# Shaping a minibinder against photosystem reaction center subunit H

The starting design is a helical minibinder of 93 residues. Its target is photosystem reaction center subunit H from an unclassified Bradyrhizobium, possibly just one domain of that protein. All structures and binding outcomes here are computed rather than measured.

Target sequence: MPSVKRHASKILNEYGEAQSELIGKAVVLTDGKAGTVENVWLDELHGLRVSIKGHDGRLPVSTIKLVGN

Starting binder: SEEIEETLEEVKEKLDEMGVSPVQKPIVIYTVAVALAKAVNKELALEAAKKALEIIKEMAKIDPDNKEQYEEAAEALEEAIEELEEEIEEEES

Predicted complex (target, then binder):
């Protein structure tokens, strides 16, 4: 069925774009602090999230902003 | 099921092309597998999520240098399993 492949491709495209755009980049968090994106994670409940270098936990991609955009 | 399996093989190939880390590859593969099963029905999704959880927990034992990353993925799967079980119970009652 084309919908299964299309669904998987959409997920992978979103994941791949986030990895390419964010890993290694400086970002500003919602509390105003700066951090460096260490990794991008995909999980079933939360969708795309990032981990920040030196910090535990993962943040929604929607809560970070690239510095020097 | 055969369509999902073929699609997951293509996902594996794509992840290799993207150069994703060895720890992220199985996590992404199983997250996609659960998402695809969910499009079919919730009981299939629950089965897929439980299998993925077993595999991810085993990966944490085999690759302890990345244990924290596997355990975070397992935590997300456990939450997904709980939600699926609650939804299935609501439909059966």
């Amino acid at each position: 069925m084309p919908s299964v492949k299309r669904h998987a491709s959409k997920i992978l495209n979103e994941y791949g774009e986030a990895q390419s755009e964010l890993i290694g980049k400086a970002v500003v968090l919602t509390d105003g602090k700066a951090g460096t994106v260490e990794n991008v994670w995909l999980d079933e409940l939360h969708g795309l999230r990032v981990s920040i270098k030196g910090h535990d936990g993962r943040l929604p991609v929607s809560t970070i902003k690239l510095v020097g955009n | 099921s055969e369509e999902i399996e073929e699609t997951l093989e293509e996902v594996k190939e794509k992840l290799d092309e993207m150069g994703v880390s060895p720890v992220q590859k199985p996590i992404v593969i199983y997250t996609v597998a659960v998402a695809l099963a969910k499009a079919v029905n919730k009981e299939l999704a629950l089965e897929a999520a439980k299998k993925a959880l077993e595999i991810i927990k085993e990966m944490a034992k085999i690759d302890p240098d990345n244990k924290e990353q596997y355990e975070e993925a397992a935590e997300a799967l456990e939450e997904a399993i709980e939600e699926l079980e609650e939804e299935i119970e609501e439909e059966e009652s």

The binder's helix 1 lies along the target helix that carries Val4, Lys5, Leu12 and Tyr15. Binder helix 2 reaches both that helix and the target strand from Asn39 to Asp43. Binder helix 4 meets target Trp41, Asp43, Leu45 and Arg58. Each variant is built on the current lead, the best design so far, which is initially the starting design.

## Along the target's helix and strand

In the variant with Val20 to Phe and Val28 to Tyr, predicted recognition of the target is poorer than in the current lead. Binder Val20, in a loop, grazes target Tyr15 and Gln19, while Val28 on helix 2 rests against Tyr15. Two aromatic rings may crowd this area, but the variant has no reliable pose to confirm it.

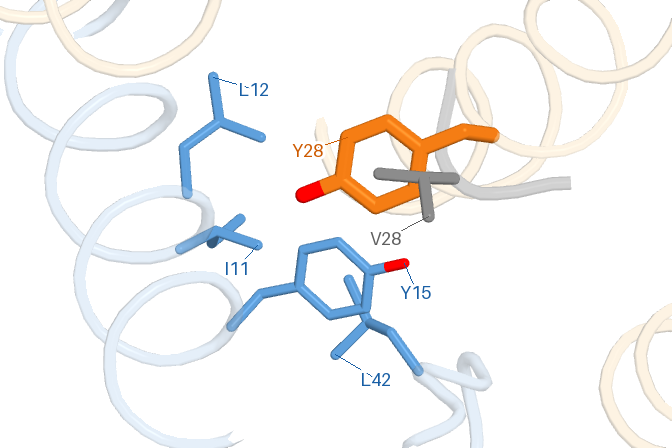
Val28 to Tyr, laid onto the earlier pose near target Ile11, Leu12, Tyr15 and Leu42, with the old side chain gray, the new one orange and the target blue. Each close-up shows one of several predicted models, with close polar atoms joined by dashes; the text goes by what most predictions agree on, which may be fewer bonds.

Relative to the current lead, Glu3 to Tyr with Ile4 to Met is predicted to bind worse. On binder helix 1, Glu3 hydrogen-bonds to the backbone of target Met1 and touches Val4, which binder Ile4 only brushes. Losing that hydrogen bond could matter, although the new placement is uncertain.

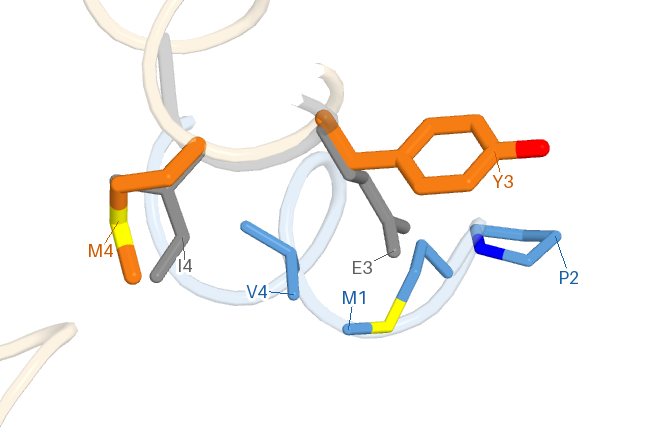
Glu3 to Tyr and Ile4 to Met beside target Met1, Pro2 and Val4.

Together, Glu10 to Lys, Val34 to Pro, Gln69 to Phe and Glu72 to Asn leave the predicted hold on the target looser. Binder Glu10 and Glu72 form salt bridges with target Lys5 and Arg58, which neither replacement can make. Binder Val34 touches target Glu44, and Gln69 touches Trp41. Proline may also distort helix 2, but with no settled pose the causes cannot be separated.

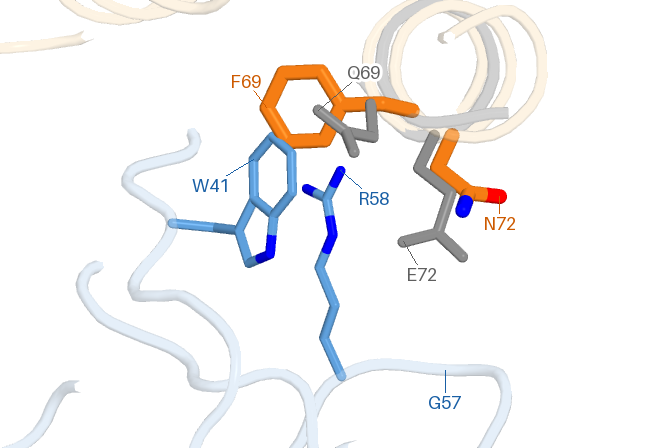
Glu72 to Asn and Gln69 to Phe, laid onto the earlier pose near target Trp41, Gly57 and Arg58.

With Glu3 to Lys and Leu36 to Tyr, modelled recognition is poorer than in the current lead. Binder Leu36, on helix 2, nestles among target Val4, His7 and Ala8, where tyrosine may fit badly. Lysine meanwhile reverses the charge at binder position 3. No dependable arrangement emerges.

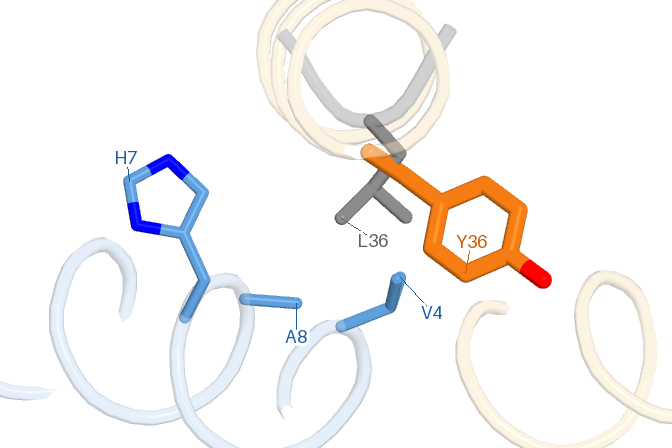
Leu36 to Tyr beside target Val4, His7 and Ala8.

Val34 to Ala is expected to bind worse than the current lead, and its placement is unresolved. Binder Val34 leans on target Glu44, and alanine may be too short to do so. Even a charged residue has carbon atoms that offer a packing surface.

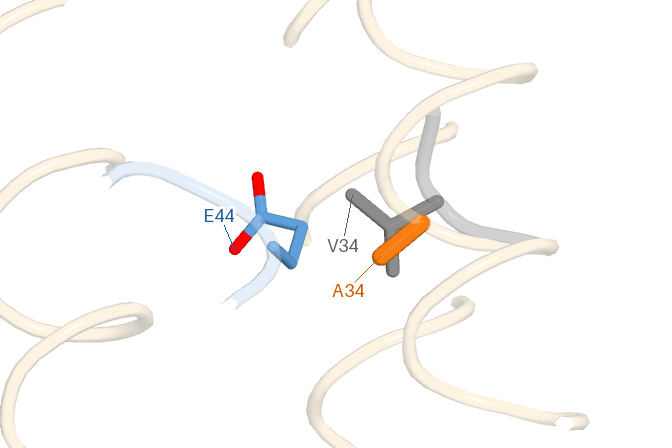
Val34 to Ala beside target Glu44.

Thr31 to Asp leaves the computed hold looser, with no convincing pose. Binder Thr31, midway along helix 2, hydrogen-bonds to the backbone of target Leu42 and contacts Leu42 and Asp43. Aspartate would bring negative charge close to target Asp43 and Glu44, a plausible source of repulsion.

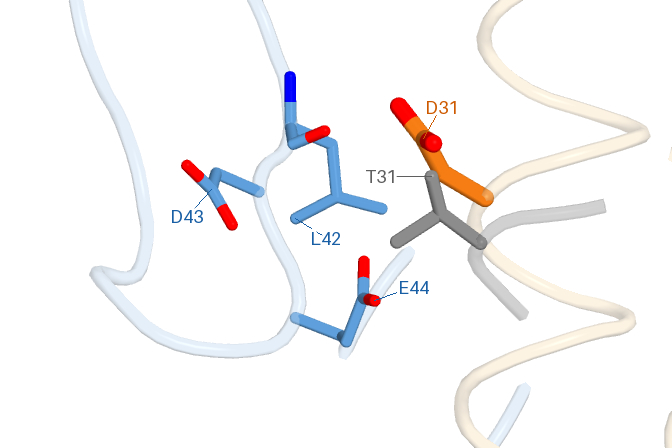
Thr31 to Asp beside target Leu42, Asp43 and Glu44.

In the variant with Glu3 to Tyr alone, predicted recognition is poorer than in the current lead. This change is therefore unfavorable in the model even without Ile4 to Met. The ring may sit awkwardly by target Met1 and Val4, though the binder cannot be placed with assurance.

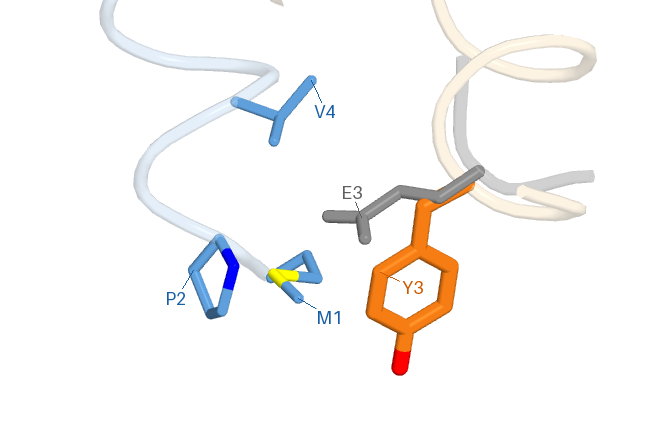
Glu3 to Tyr beside target Met1, Pro2 and Val4.

Relative to the current lead, Val32 to Ala is predicted to bind worse. Binder Val32, on helix 2, only skims target Ala8 and Ile11, so its contacts hardly explain why the pose becomes uncertain. It may help support the binder's own fold.

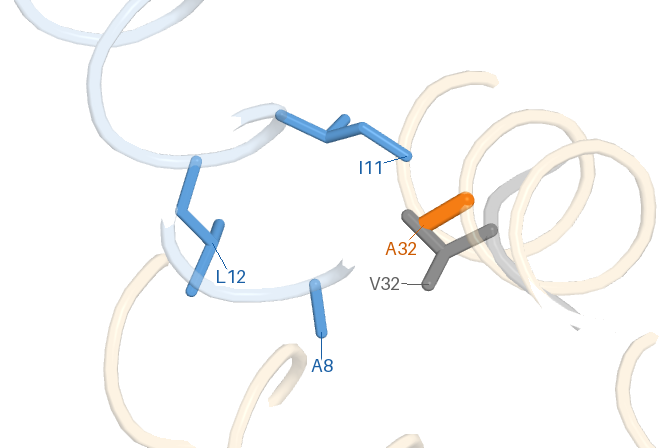
Val32 to Ala beside target Ala8, Ile11 and Leu12.

Combining Glu3 to Arg, Leu15 to Lys, Thr31 to Asp and Leu36 to Thr loosens the predicted hold. The aspartate is already unfavorable alone. Lysine adds charge where binder Leu15 lightly meets target Leu12 and Tyr15, and threonine offers less nonpolar surface to target Val4 and Ala8. No trustworthy pose shows which matters most.

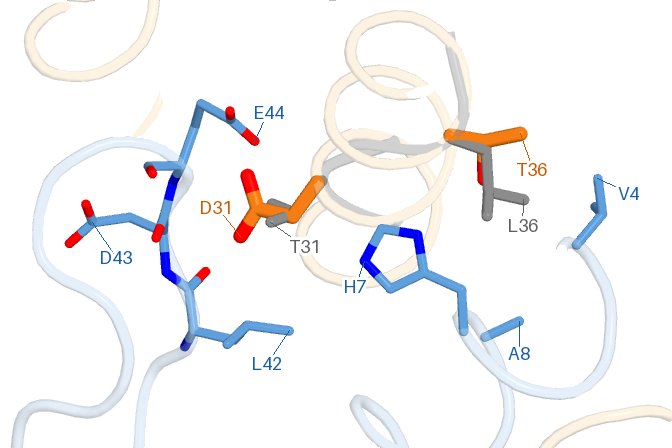
Leu36 to Thr and Thr31 to Asp, laid onto the earlier pose near target Val4, His7, Ala8, Leu42, Asp43 and Glu44.

With Val20 to Tyr, Gln24 to Trp, Glu79 to Tyr and Ala80 to Trp, expected recognition is poorer, and the pose is undetermined. Binder Gln24, on helix 2, hydrogen-bonds to target Tyr15, Asn39 and the Val40 backbone, a network tryptophan is unlikely to reproduce. The changes on binder helix 4 add further bulk near target Leu45 and Glu44.

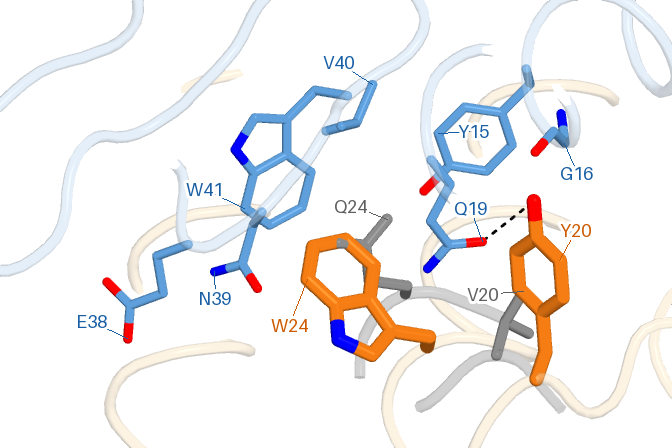
Gln24 to Trp and Val20 to Tyr near target Tyr15, Gln19, Asn39, Val40 and Trp41.

Glu3 to Phe with Val20 to Gln is expected to bind worse than the current lead. Phenylalanine cannot keep the side-chain hydrogen bond to target Met1, and glutamine puts a longer, polar group near target Tyr15. Either could contribute, as the complex is not reliably modelled.

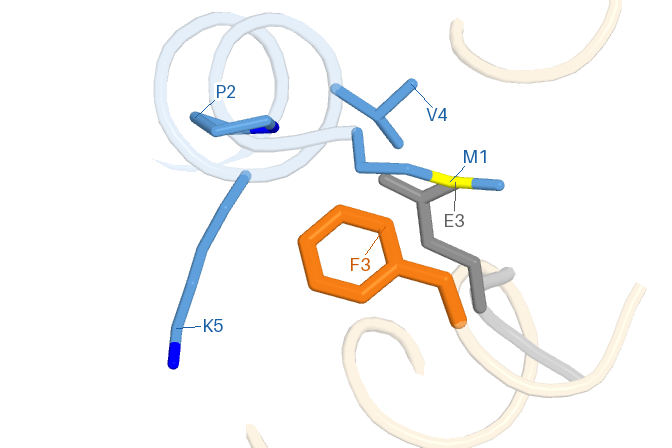
Glu3 to Phe beside target Met1, Pro2, Val4 and Lys5.

Glu3 to Ile with Lys14 to Arg leaves the predicted hold about as it was, so the current lead stays. Binder Ile3 trades the contacts with target Met1 and Val4 for one with Lys5. Binder Arg14 still touches target Leu12 and adds hydrogen bonds to Ser9 and Asn13, while binder Glu6 gains a salt bridge to target Lys5. Gains and losses may cancel, and the bond to Met1 appears replaceable.

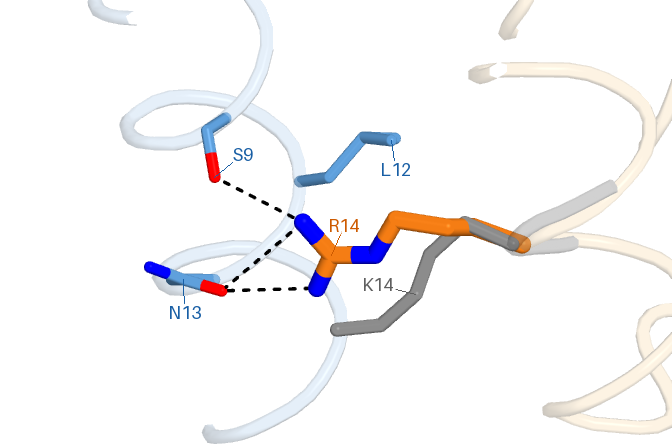
Lys14 to Arg beside target Ser9, Leu12 and Asn13.

## Helix 4 and the edges of the interface

In the variant with Gln69 to Asp and Ala76 to Ser, predicted recognition improves over the current lead. Binder Asp69 keeps the contact with target Trp41 and adds a salt bridge to Arg58. Binder Ser76 hydrogen-bonds to target Asp43, which alanine merely touches. Both suit their charged neighbors, though their shares of the gain are unknown. This variant becomes the current lead.

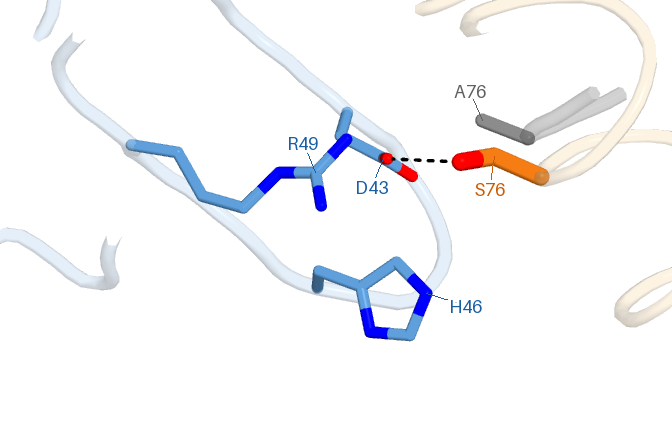
Ala76 to Ser beside target Asp43, His46 and Arg49.

Relative to this new lead, Val20 to Trp is predicted to bind far worse. Binder Val20 now sits against target Tyr15, and tryptophan leaves no credible pose. Every larger residue tried here comes in a poorer variant, suggesting limited room, although only tryptophan is tested alone.

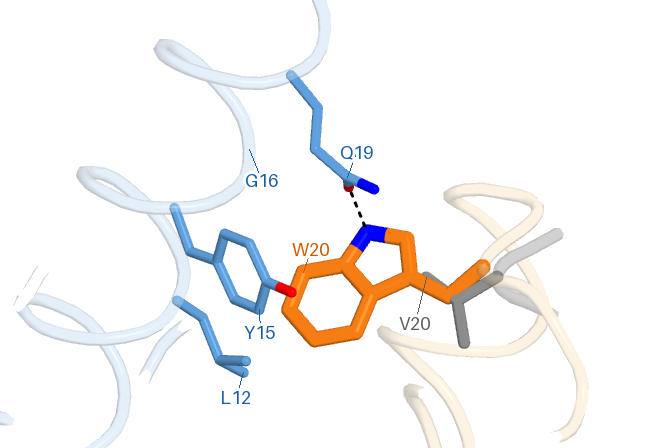
Val20 to Trp beside target Leu12, Tyr15, Gly16 and Gln19.

Ile4 to Leu with Lys38 to Tyr leaves the modelled hold looser. Binder Ile4 has only a faint contact with target Val4, but Lys38 forms a salt bridge with target Glu44. Neither replacement keeps steady contact. The lost charge pair may outweigh new contacts from binder Gln24 to target Gln19 and from binder Ala80 to target Glu44.

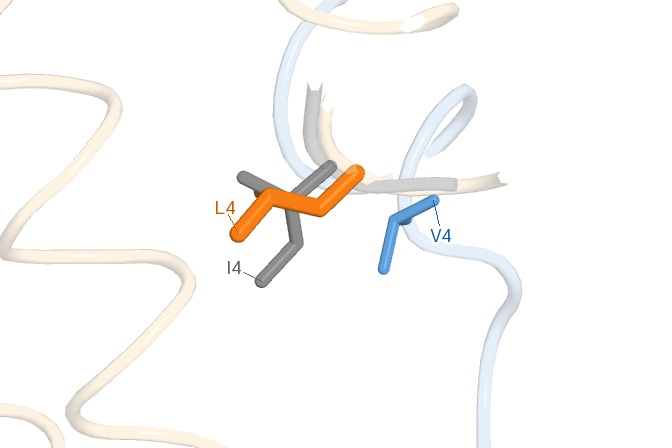
Ile4 to Leu beside target Val4.

## Helix 2 and its neighbors

With Glu6 to Leu, Val28 to Thr, Ala35 to Ile and Lys38 to Arg, computed recognition improves, and all four changes enter the current lead. Binder Ile35 presses against target Ile11, Leu42 and Glu44, filling space that alanine scarcely reaches. Binder Thr28 touches target Tyr15 and Leu42 less than valine does, and neither Leu6 nor Arg38 holds a lasting contact. Isoleucine is the likeliest contributor, though it is not isolated. The salt bridge to target Glu44 is lost here too, so it seems dispensable when other contacts compensate.

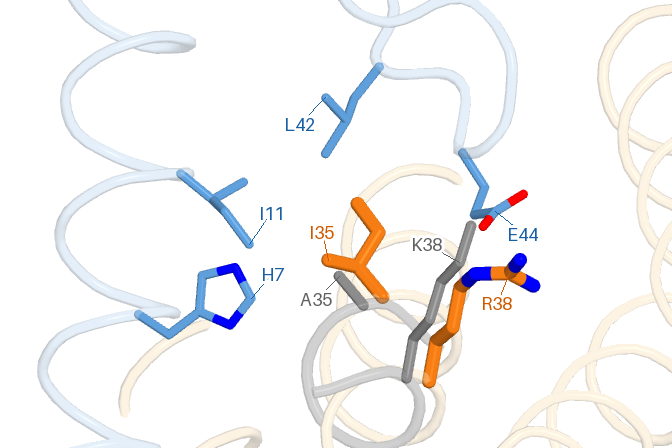
Ala35 to Ile and Lys38 to Arg beside target His7, Ile11, Leu42 and Glu44.

Relative to the current lead, the variant with Glu3 to Gln, Thr31 to Pro, Glu72 to Asp and Ser76 to Asn is expected to bind far worse. Binder Gln3 touches target Val4 more fully, but Pro31 loses contact with target Asp43 and may strain helix 2. The shorter binder Asp72 hardly reaches target Arg58, and Asn76 meets Asp43 without serine's hydrogen bond. Several losses may add up.

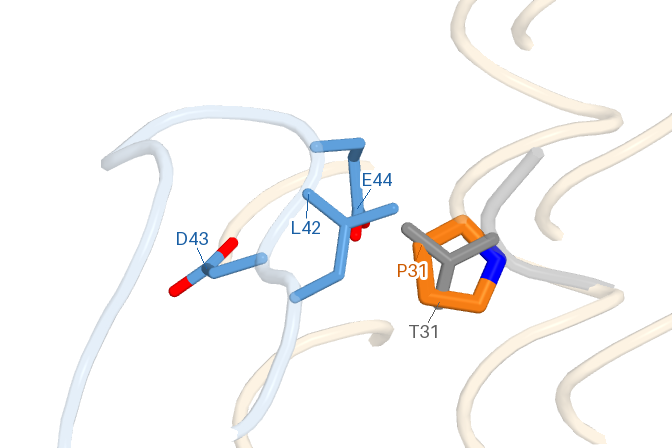
Thr31 to Pro beside target Leu42, Asp43 and Glu44.

Gln24 to Glu, Leu36 to Val, Ala39 to Val and Ala80 to Pro leave the predicted hold much looser, without a clear pose. Glutamate lacks the amide donor that binder Gln24 offers the target Val40 backbone, and valine shortens position 36's reach toward target Val4, His7 and Ala8. Binder Ala39 lies near target His7, and Ala80 touches Leu45 from helix 4, which proline may bend. No single cause can be assigned.

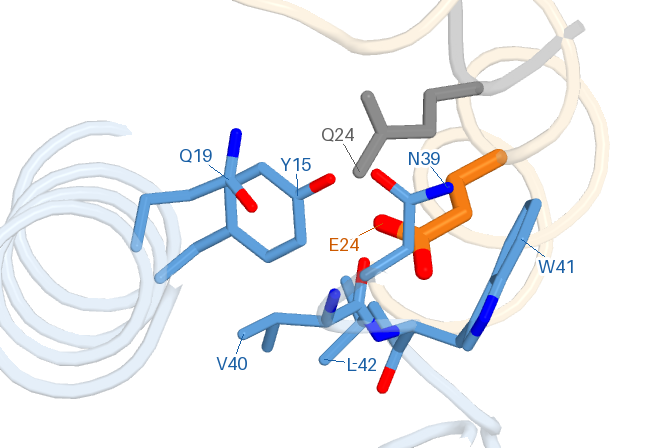
Gln24 to Glu, laid onto the earlier pose near target Tyr15, Gln19, Asn39, Val40, Trp41 and Leu42.

In the Thr31 to Ala variant, predicted recognition improves over the current lead, and the change is kept. Threonine's earlier backbone hydrogen bond is already absent in the lead. Binder Ala31 retains target Leu42 and Glu44 but releases Asp43, while binder Thr28 settles against Leu42. A small, uncharged, helix-favoring residue may seat helix 2 better, which also fits the poorer results with aspartate and proline.

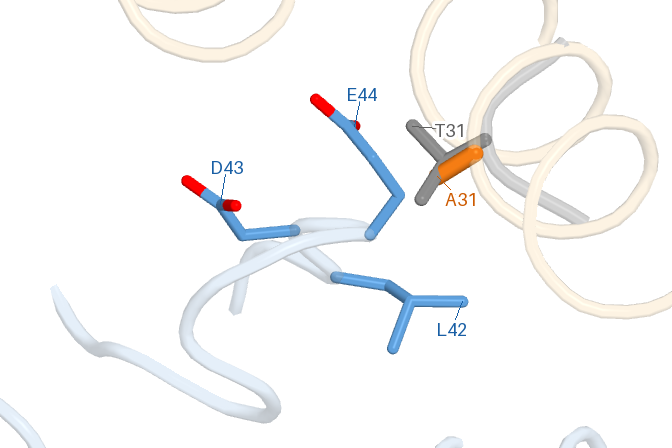
Thr31 to Ala beside target Leu42, Asp43 and Glu44.

## The whole interface

This last variant is the best overall, with a confidently modelled interface and far better predicted binding than the start. It carries Glu6 to Leu, Val28 to Thr, Thr31 to Ala, Ala35 to Ile, Lys38 to Arg, Gln69 to Asp and Ala76 to Ser.

Final binder: SEEIELTLEEVKEKLDEMGVSPVQKPITIYAVAVILARAVNKELALEAAKKALEIIKEMAKIDPDNKEDYEEAAESLEEAIEELEEEIEEEES

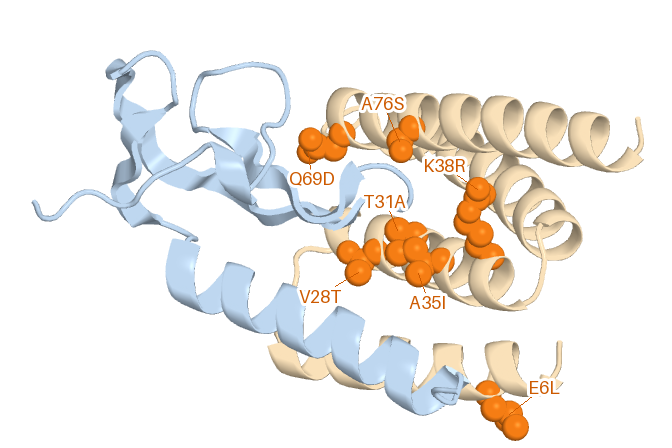
The final complex, with the target pale blue, the binder pale orange and the side chains that differ from the start as orange spheres.

The predictions favor a closely fitted, largely nonpolar helix 2 on the binder: alanine at 31, valine at 32 and 34, isoleucine at 35 and leucine at 36. These face target Val4, His7, Ala8, Ile11, Leu42 and Glu44. Binder Gln24 supplies an amide for target Tyr15, Asn39 and the Val40 backbone, with a compact Val20 nearby.

Around that center, they favor complementary polar groups: binder Glu10 for target Lys5, Asp69 and Glu72 for target Arg58 and Arg49, and a small hydroxyl at 76 for target Asp43. Many of these preferences rest on grouped changes and remain tentative.

The predictions disfavor large rings at binder positions 3 and 20, negative charge at 31, and trimming the valines at 32 or 34. Proline within the contacting helices is also suspect, although it is never tested alone.